A Minibinder Against a CBM6 Domain: Reading an Interface Mutation by Mutation

The target is a CBM6 domain-containing protein from Melissococcus plutonius; the sequence used may be one domain of a longer protein. CBM6 domains are carbohydrate-binding modules, commonly found attached to enzymes that act on polysaccharides.

Target sequence: MQLGADQAYGGSVYQEIQLPKGKYHFCLDKNSLGDLDIAKVIIQDGKRKTYEFSLKEKTNGWQTKEWKDIEITSGKAKIGLYVKSKTGGHYLKIDNLSLTKQTDE

The binder is a 78-residue minibinder. Its starting sequence is the first reference, the design against which a mutant is compared.

Starting binder sequence: GRLRHDRWVLQADKDGTVRQRPHNASIDLDADGSAEISAEEDASDAADAETQIVLELAGVVRRFRQTIRDGRLSVREL

Structures and outcomes alike are computed, not measured: the effect of each mutation is inferred from how a structure prediction model scores the interface.

The site on the target is built mostly from strands. It takes in Met1 to Ala5, Tyr9 to Gln15, Ile17, Ile79 and the stretch from Ile94 to Thr100, with Asp6 to Ala8 and Leu19 in loops. Nonpolar side chains such as Val13, Ile79 and Leu97 lie among polar ones such as Gln2, Gln15 and Asp95. The starting binder meets this surface with its first three strands, its sixth and seventh strands, and a loop holding Arg7 and Trp8. Several of its strands hydrogen-bond to the target backbone to backbone.

The first mutation is R4K, in the binder's first strand. Its outcome for engagement of the target is predicted to be no change, and the reference stays as it is. Arg4 pairs backbone to backbone with the target's Gly4, and Lys4 does the same. Both side chains are long and positively charged, which probably explains why the exchange matters so little.

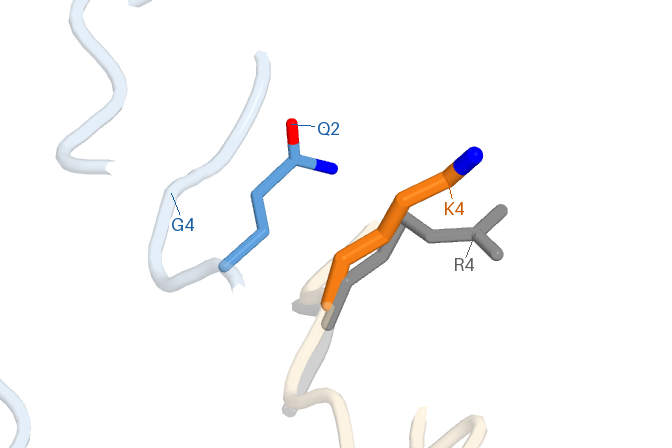
Close-up of R4K with the target's Gln2 and Gly4; the old side chain is gray, the new one orange and the target's residues blue. The close-ups each come from a single predicted structure, whose polar contacts are dashed; a bond that most other predictions lack is treated as absent in the text.

The next mutant carries Q52Y and V54Y, both in the sixth strand. Set against the reference, it is predicted to be worse, and it is not kept. Residue 52 only grazes the target's Tyr14, Gln15 and Glu16 before and after, and residue 54 keeps its backbone pairing and its packing on Tyr14. The losses lie elsewhere: the binder's Arg4 no longer pairs with Gly4, and the Gln20 side chain loses its hydrogen bond to the backbone of Asn96. Two bulky rings may disturb the fit, but the contacts do not show which one matters.

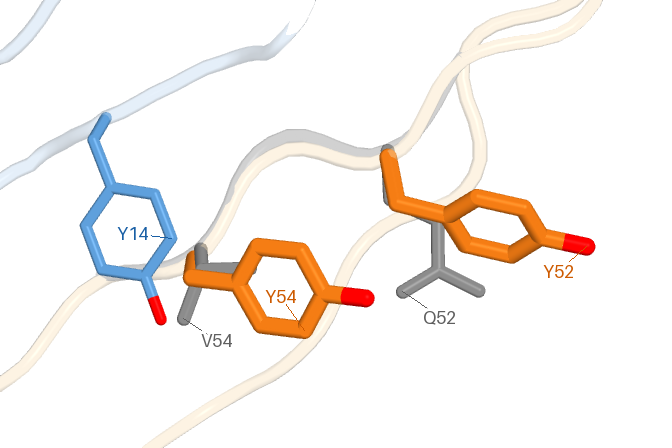
Close-up of V54Y and Q52Y with the target's Tyr14.

L3Y and W8K come next, the first in strand one and the second in the nearby loop. The pair is evaluated for its predicted effect on binding to the target, and the call is neutral; the reference stands. Leu3 packs on the target's Ala5, and Tyr3 reaches Tyr9 as well. Trp8 covers a nonpolar patch including Met1, Val13, Ile79 and Leu97, whereas Lys8 gives that up for a salt bridge with Asp95. The opposite charges of Lys8 and Asp95 plausibly offset some of the lost packing, though L3Y may contribute too.

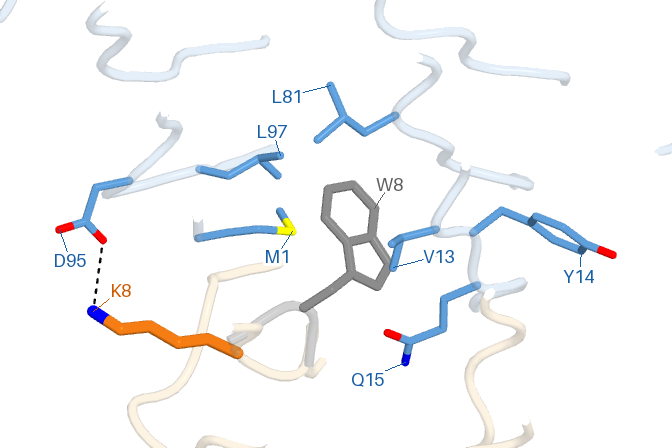
Close-up of W8K with the target's Met1, Val13, Tyr14, Gln15, Leu81, Asp95 and Leu97.

L55P then changes the middle of the sixth strand. Per the model, it probably lowers affinity for the target, and by a large margin, so the reference is unchanged. Leu55 packs on the target's Val13. With Pro55 the model gives no pose reliable enough to read contacts from. Proline generally fits poorly within a strand, which is a likely reason for the loss.

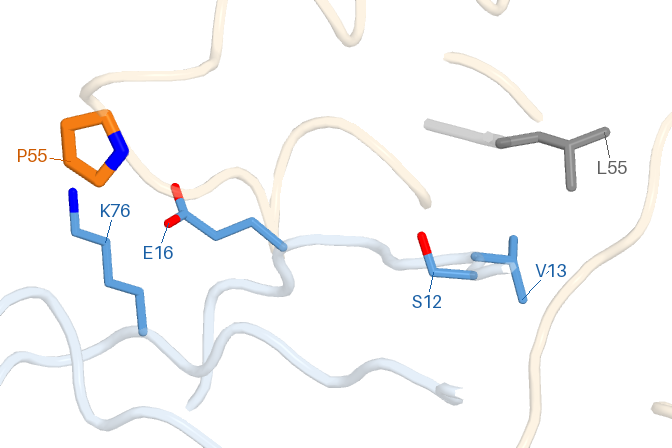
Close-up of L55P, the mutant laid onto the earlier design's pose, with the target's Ser12, Val13, Glu16 and Lys76.

The loop changes again with R7P and W8T. In the event of this pair, affinity for the target will probably decrease, and sharply; neither mutation is carried forward. In the reference, Arg7 rests on the target's Met1 and Trp8 covers the nonpolar patch around it. The mutant's pose is too uncertain to compare. Threonine is much smaller than tryptophan and could not cover the same patch, but the proline beside it may be equally to blame.

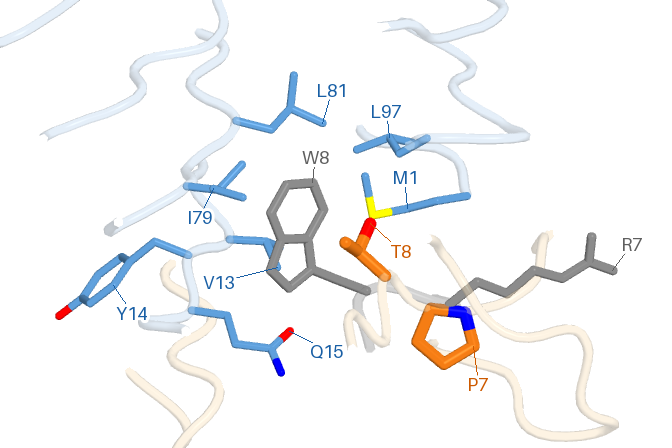
Close-up of W8T and R7P with the target's Met1, Val13, Tyr14, Gln15, Ile79, Leu81 and Leu97.

G1Y and W8F follow. When they are introduced into the reference, predicted binding to the target declines, and the reference remains. Tyr1 gains packing on the target's Gln7, where Gly1 hardly makes contact. Phe8 keeps Met1, Val13, Ile79 and Leu97 and adds Tyr14, but gives up Gly80 and Leu81. Arg4 also loses its pairing with Gly4, Arg7 its packing on Met1, and Gln20 its hydrogen bond to the backbone of Asn96. Phenylalanine is aromatic but smaller than tryptophan, so it may fill the patch less fully; G1Y cannot be excluded as the cause.

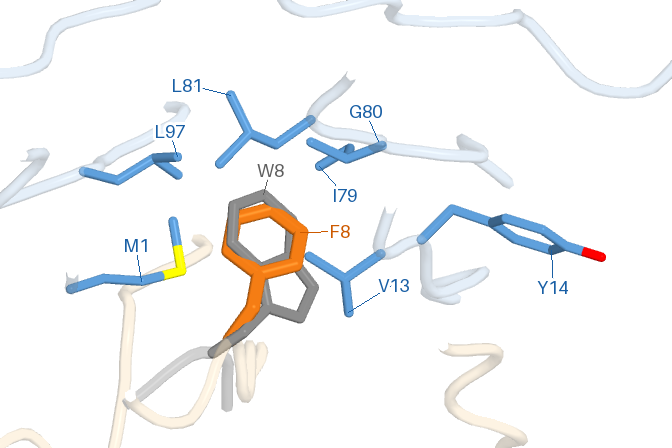
Close-up of W8F with the target's Met1, Val13, Tyr14, Ile79, Gly80, Leu81 and Leu97.

The next mutant combines T17Q, in strand three, with V54T, in strand six. The outcome of the pair for engagement of the target is a predicted loss, so the reference is retained. Gln17 still packs on the target's Thr100, and Thr54 keeps both the pairing and the packing on Tyr14. The contacts therefore do not explain the result, nor do they say which mutation is responsible.

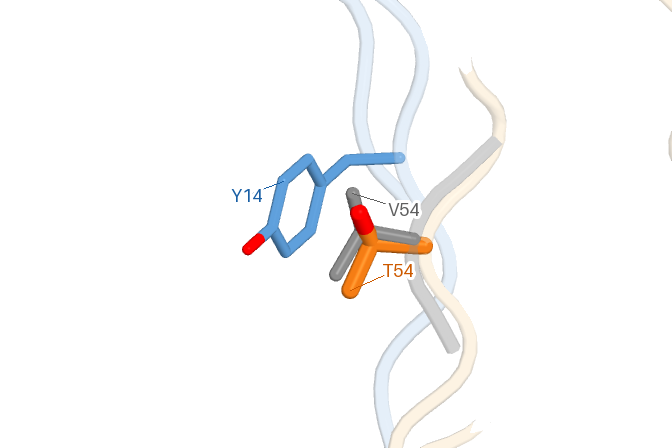
Close-up of V54T with the target's Tyr14.

R19M and Q20K are neighbors in strand three. Compared with the reference, this mutant is predicted to be far worse, and it is dropped. Arg19 only brushes the target's Leu97 and Ser98. Gln20 does much more: it packs on Asp95 and Leu97, pairs with Leu97 through its backbone, and uses its side chain to hydrogen-bond to the backbone of Asn96 and Leu97. The mutant has no dependable pose. Lysine lacks the amide group of glutamine, so it may not replace those bonds, but the two mutations are not separated.

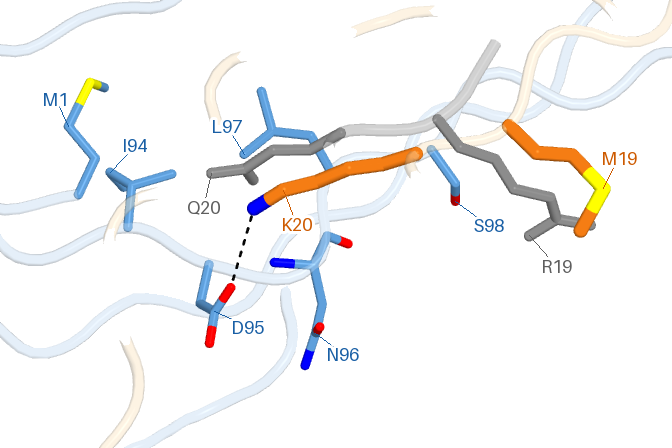
Close-up of Q20K and R19M with the target's Met1, Ile94, Asp95, Asn96, Leu97 and Ser98.

R7Q and I53E are tested together. Evaluated for their predicted effect on binding to the target, they receive a strongly unfavorable call, and the reference holds. Arg7 packs on the target's Met1, and Ile53 packs on Gln15. No trustworthy pose is available for the mutant. I53E puts a negative charge where a nonpolar side chain was, a plausible source of trouble, although R7Q may share in it.

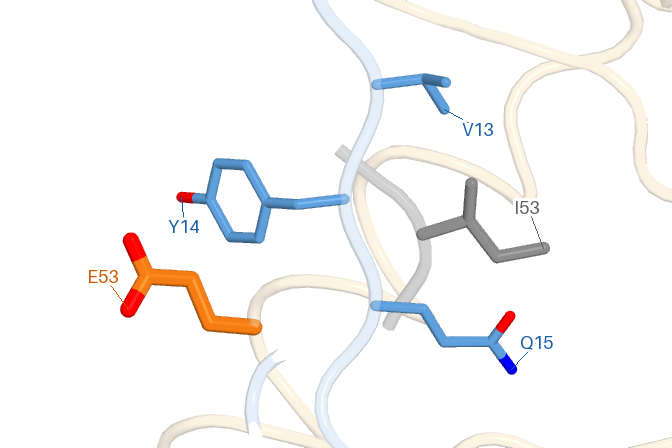
Close-up of I53E, the mutant laid onto the earlier design's pose, with the target's Val13, Tyr14 and Gln15.

I53R is paired with Q66S, in the seventh strand. Per the model, the pair probably lowers affinity for the target by a wide margin, and the reference is kept. Ile53 packs on the target's Gln15, while Gln66 hydrogen-bonds to that same residue. The mutant's placement is again too uncertain to interpret. Here the charge at position 53 is positive, so a charge of either sign may be unwelcome, but the shorter Ser66 could also cost the bond to Gln15.

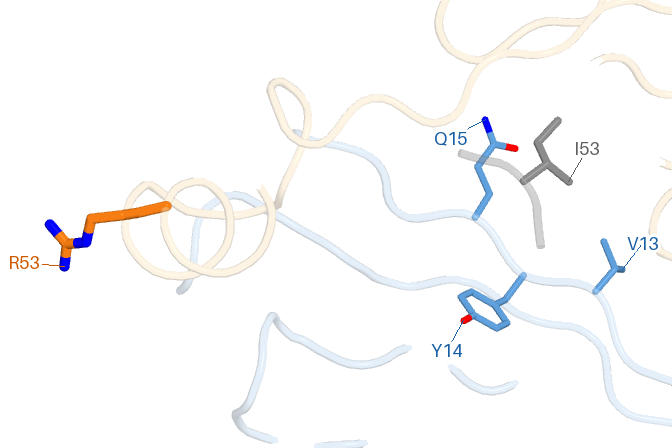
Close-up of I53R, the mutant laid onto the earlier design's pose, with the target's Val13, Tyr14 and Gln15.

D6E, in strand one, is combined with L57Y, near the end of strand six. In the event of both, affinity for the target will probably increase, and this mutant becomes the new reference. Asp6 reaches the backbone of the target's Gln2 with its side chain; Glu6 pairs with Gln2 backbone to backbone and packs on it. Leu57 packs on the target's Leu3, whereas Tyr57 packs on Ala5 and Gln7 and hydrogen-bonds to Asp6 and Gln7. Tyrosine offers both a ring and a hydroxyl, which suits this mixed surface, but the gain cannot be assigned to either mutation alone.

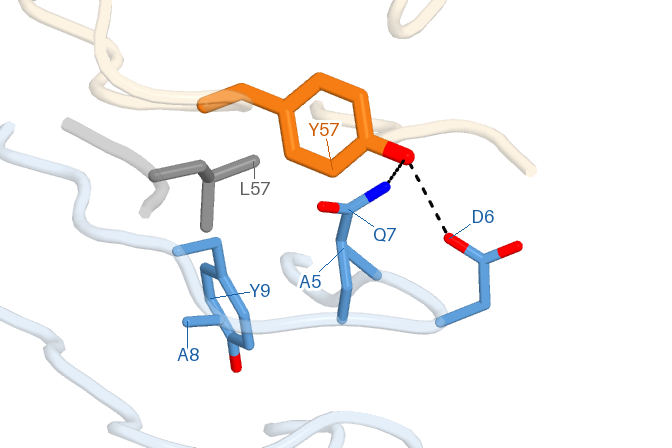
Close-up of L57Y, the old binder laid onto the new pose, with the target's Ala5, Asp6, Gln7, Ala8 and Tyr9.

V54T now appears alone. When it is introduced into the new reference, predicted binding to the target holds steady, and the reference does not change. In this reference Val54 pairs backbone to backbone with the target's Ser12, and Thr54 does likewise. Valine and threonine are close in size, which probably accounts for the even result.

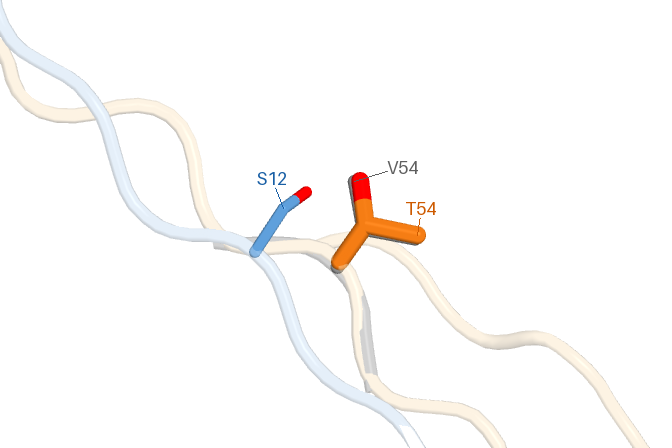
Close-up of V54T with the target's Ser12.

T17S is also a single mutation, in strand three. Its outcome for engagement of the target is a predicted improvement, and it is carried forward. Thr17 merely skims the target's Leu99 and Thr100, while Ser17 packs on Thr100. Trp8 gains packing on Met1, although Val18 loses its packing on Leu99. The smaller serine may allow a closer approach here.

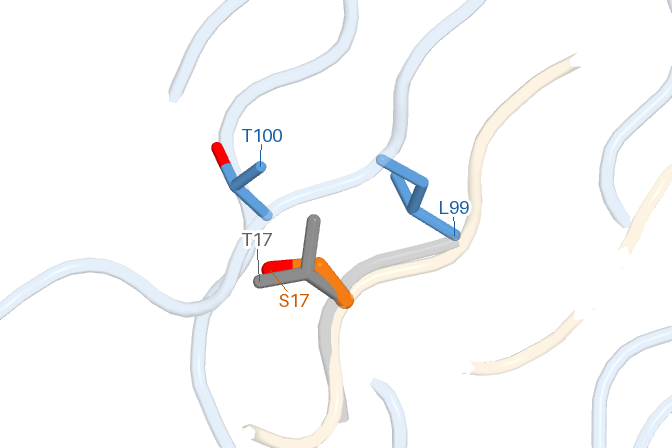
Close-up of T17S with the target's Leu99 and Thr100.

E6T and I53Q revisit two earlier positions. Measured against the reference, this mutant is predicted to be worse, and it goes no further. Thr6 keeps the backbone pairing with the target's Gln2 but exchanges packing on that residue for a side-chain hydrogen bond to its backbone. Gln53 still packs on Val13, as Ile53 does. Setting a polar amide against nonpolar Val13 may be unfavorable, but the loss of glutamate's packing is another candidate.

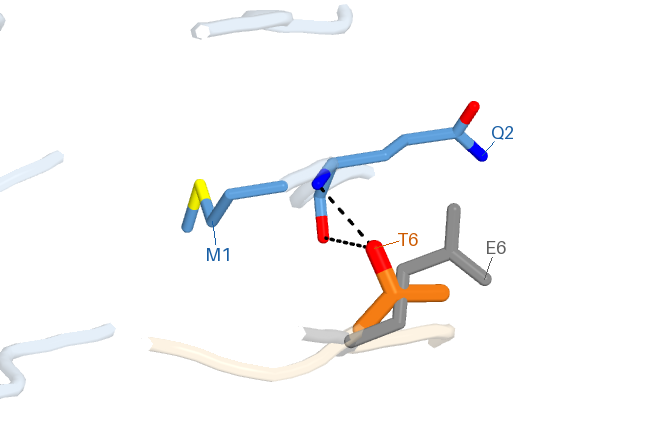
Close-up of E6T with the target's Met1 and Gln2.

R2G, near the start of the chain, is joined by Q52E in strand six. The pair is evaluated for its predicted effect on binding to the target, and the call is favorable; both mutations enter the reference. Arg2 already hydrogen-bonds to the target's Asp6 through its backbone. Gly2 keeps that bond and adds a backbone-to-backbone one, while Gly1 loses its own bond to Asp6. Glu52 retains the backbone pairing with Tyr14 but not the packing. Glycine, having no side chain, may let the backbone come closer, though Q52E could also contribute.

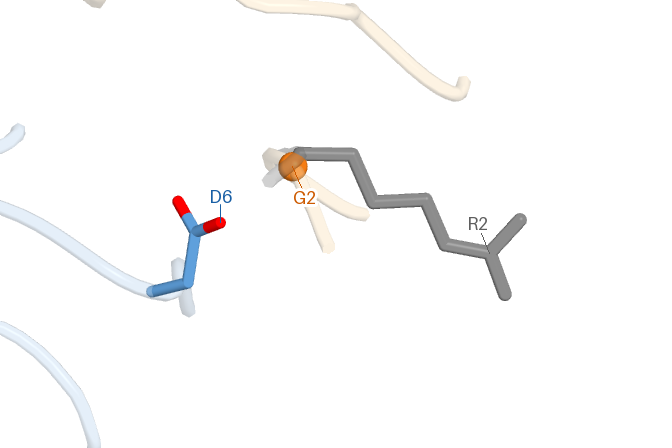
Close-up of R2G with the target's Asp6.

V18A trims a side chain in strand three. Per the model, it probably lowers affinity for the target, and the reference stays. Val18 packs on the target's Ile17 and Ile79 and pairs with Leu99 through its backbone. Ala18 keeps Ile17 and the pairing but loses Ile79. The smaller side chain likely leaves part of this nonpolar surface uncovered.

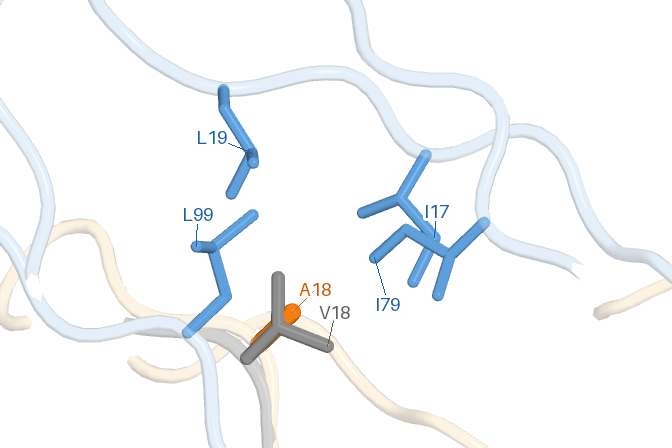
Close-up of V18A with the target's Ile17, Leu19, Ile79 and Leu99.

H5L, in strand one, is combined with A12I, in strand two. In the event of this pair, affinity for the target will probably increase, and the mutant becomes the reference. His5 packs on the target's Leu3; Leu5 packs on Leu3 and Val13. Ala12 scarcely meets the target, whereas Ile12 packs on Ile17. Trp8 gives up Ile79 and Gly80 in exchange. Larger nonpolar side chains against nonpolar neighbors plausibly explain the gain, with the credit shared.

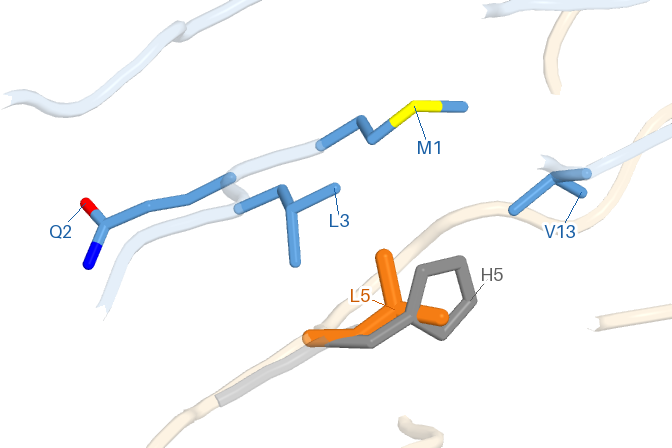
Close-up of H5L with the target's Met1, Gln2, Leu3 and Val13.

This last mutant is the best design overall, and it is predicted to be far better than the starting one. It carries R2G, H5L, D6E, A12I, T17S, Q52E and L57Y.

Final binder sequence: GGLRLERWVLQIDKDGSVRQRPHNASIDLDADGSAEISAEEDASDAADAETEIVLEYAGVVRRFRQTIRDGRLSVREL

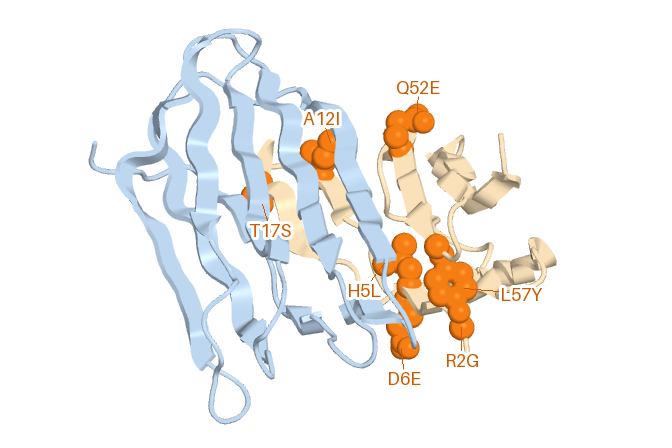
The whole final complex, with the target pale blue, the binder pale orange and the side chains that differ from the start shown as orange spheres.

Taken together, the predictions favor a binder that pairs its strands with the target's backbone and fills the spaces between with fitted side chains. In the final model, binder residues 4, 6, 18, 20, 52, 54 and 56 carry the strand pairing, and Gly2 adds bonds to Asp6. Around the target's Leu3, Val13, Ile17 and Ile79, nonpolar side chains are favored: leucine at 5, isoleucine at 12 and valine rather than alanine at 18. The evidence is clearest at 18, where the mutation was tested alone. Isoleucine at 53 also looks worth keeping, since glutamate, arginine and glutamine all appear in weaker mutants, though always with a partner.

Elsewhere the surface calls for polar or mixed side chains. Tyrosine at 57 meets Asp6 and Gln7, glutamine at 20 reaches the backbone of the 94 to 97 stretch, and glutamate at 6 packs on Gln2. Serine at 17 is favored over threonine by a single-mutation test, while position 54 accepts valine or threonine. Tryptophan at 8 is a sound default, although lysine, arriving with L3Y, is predicted to hold even. The clearest thing to avoid is proline at 55; charge at 53 and changes at Gln20 also deserve caution, with the doubt that comes from mutations tested in pairs.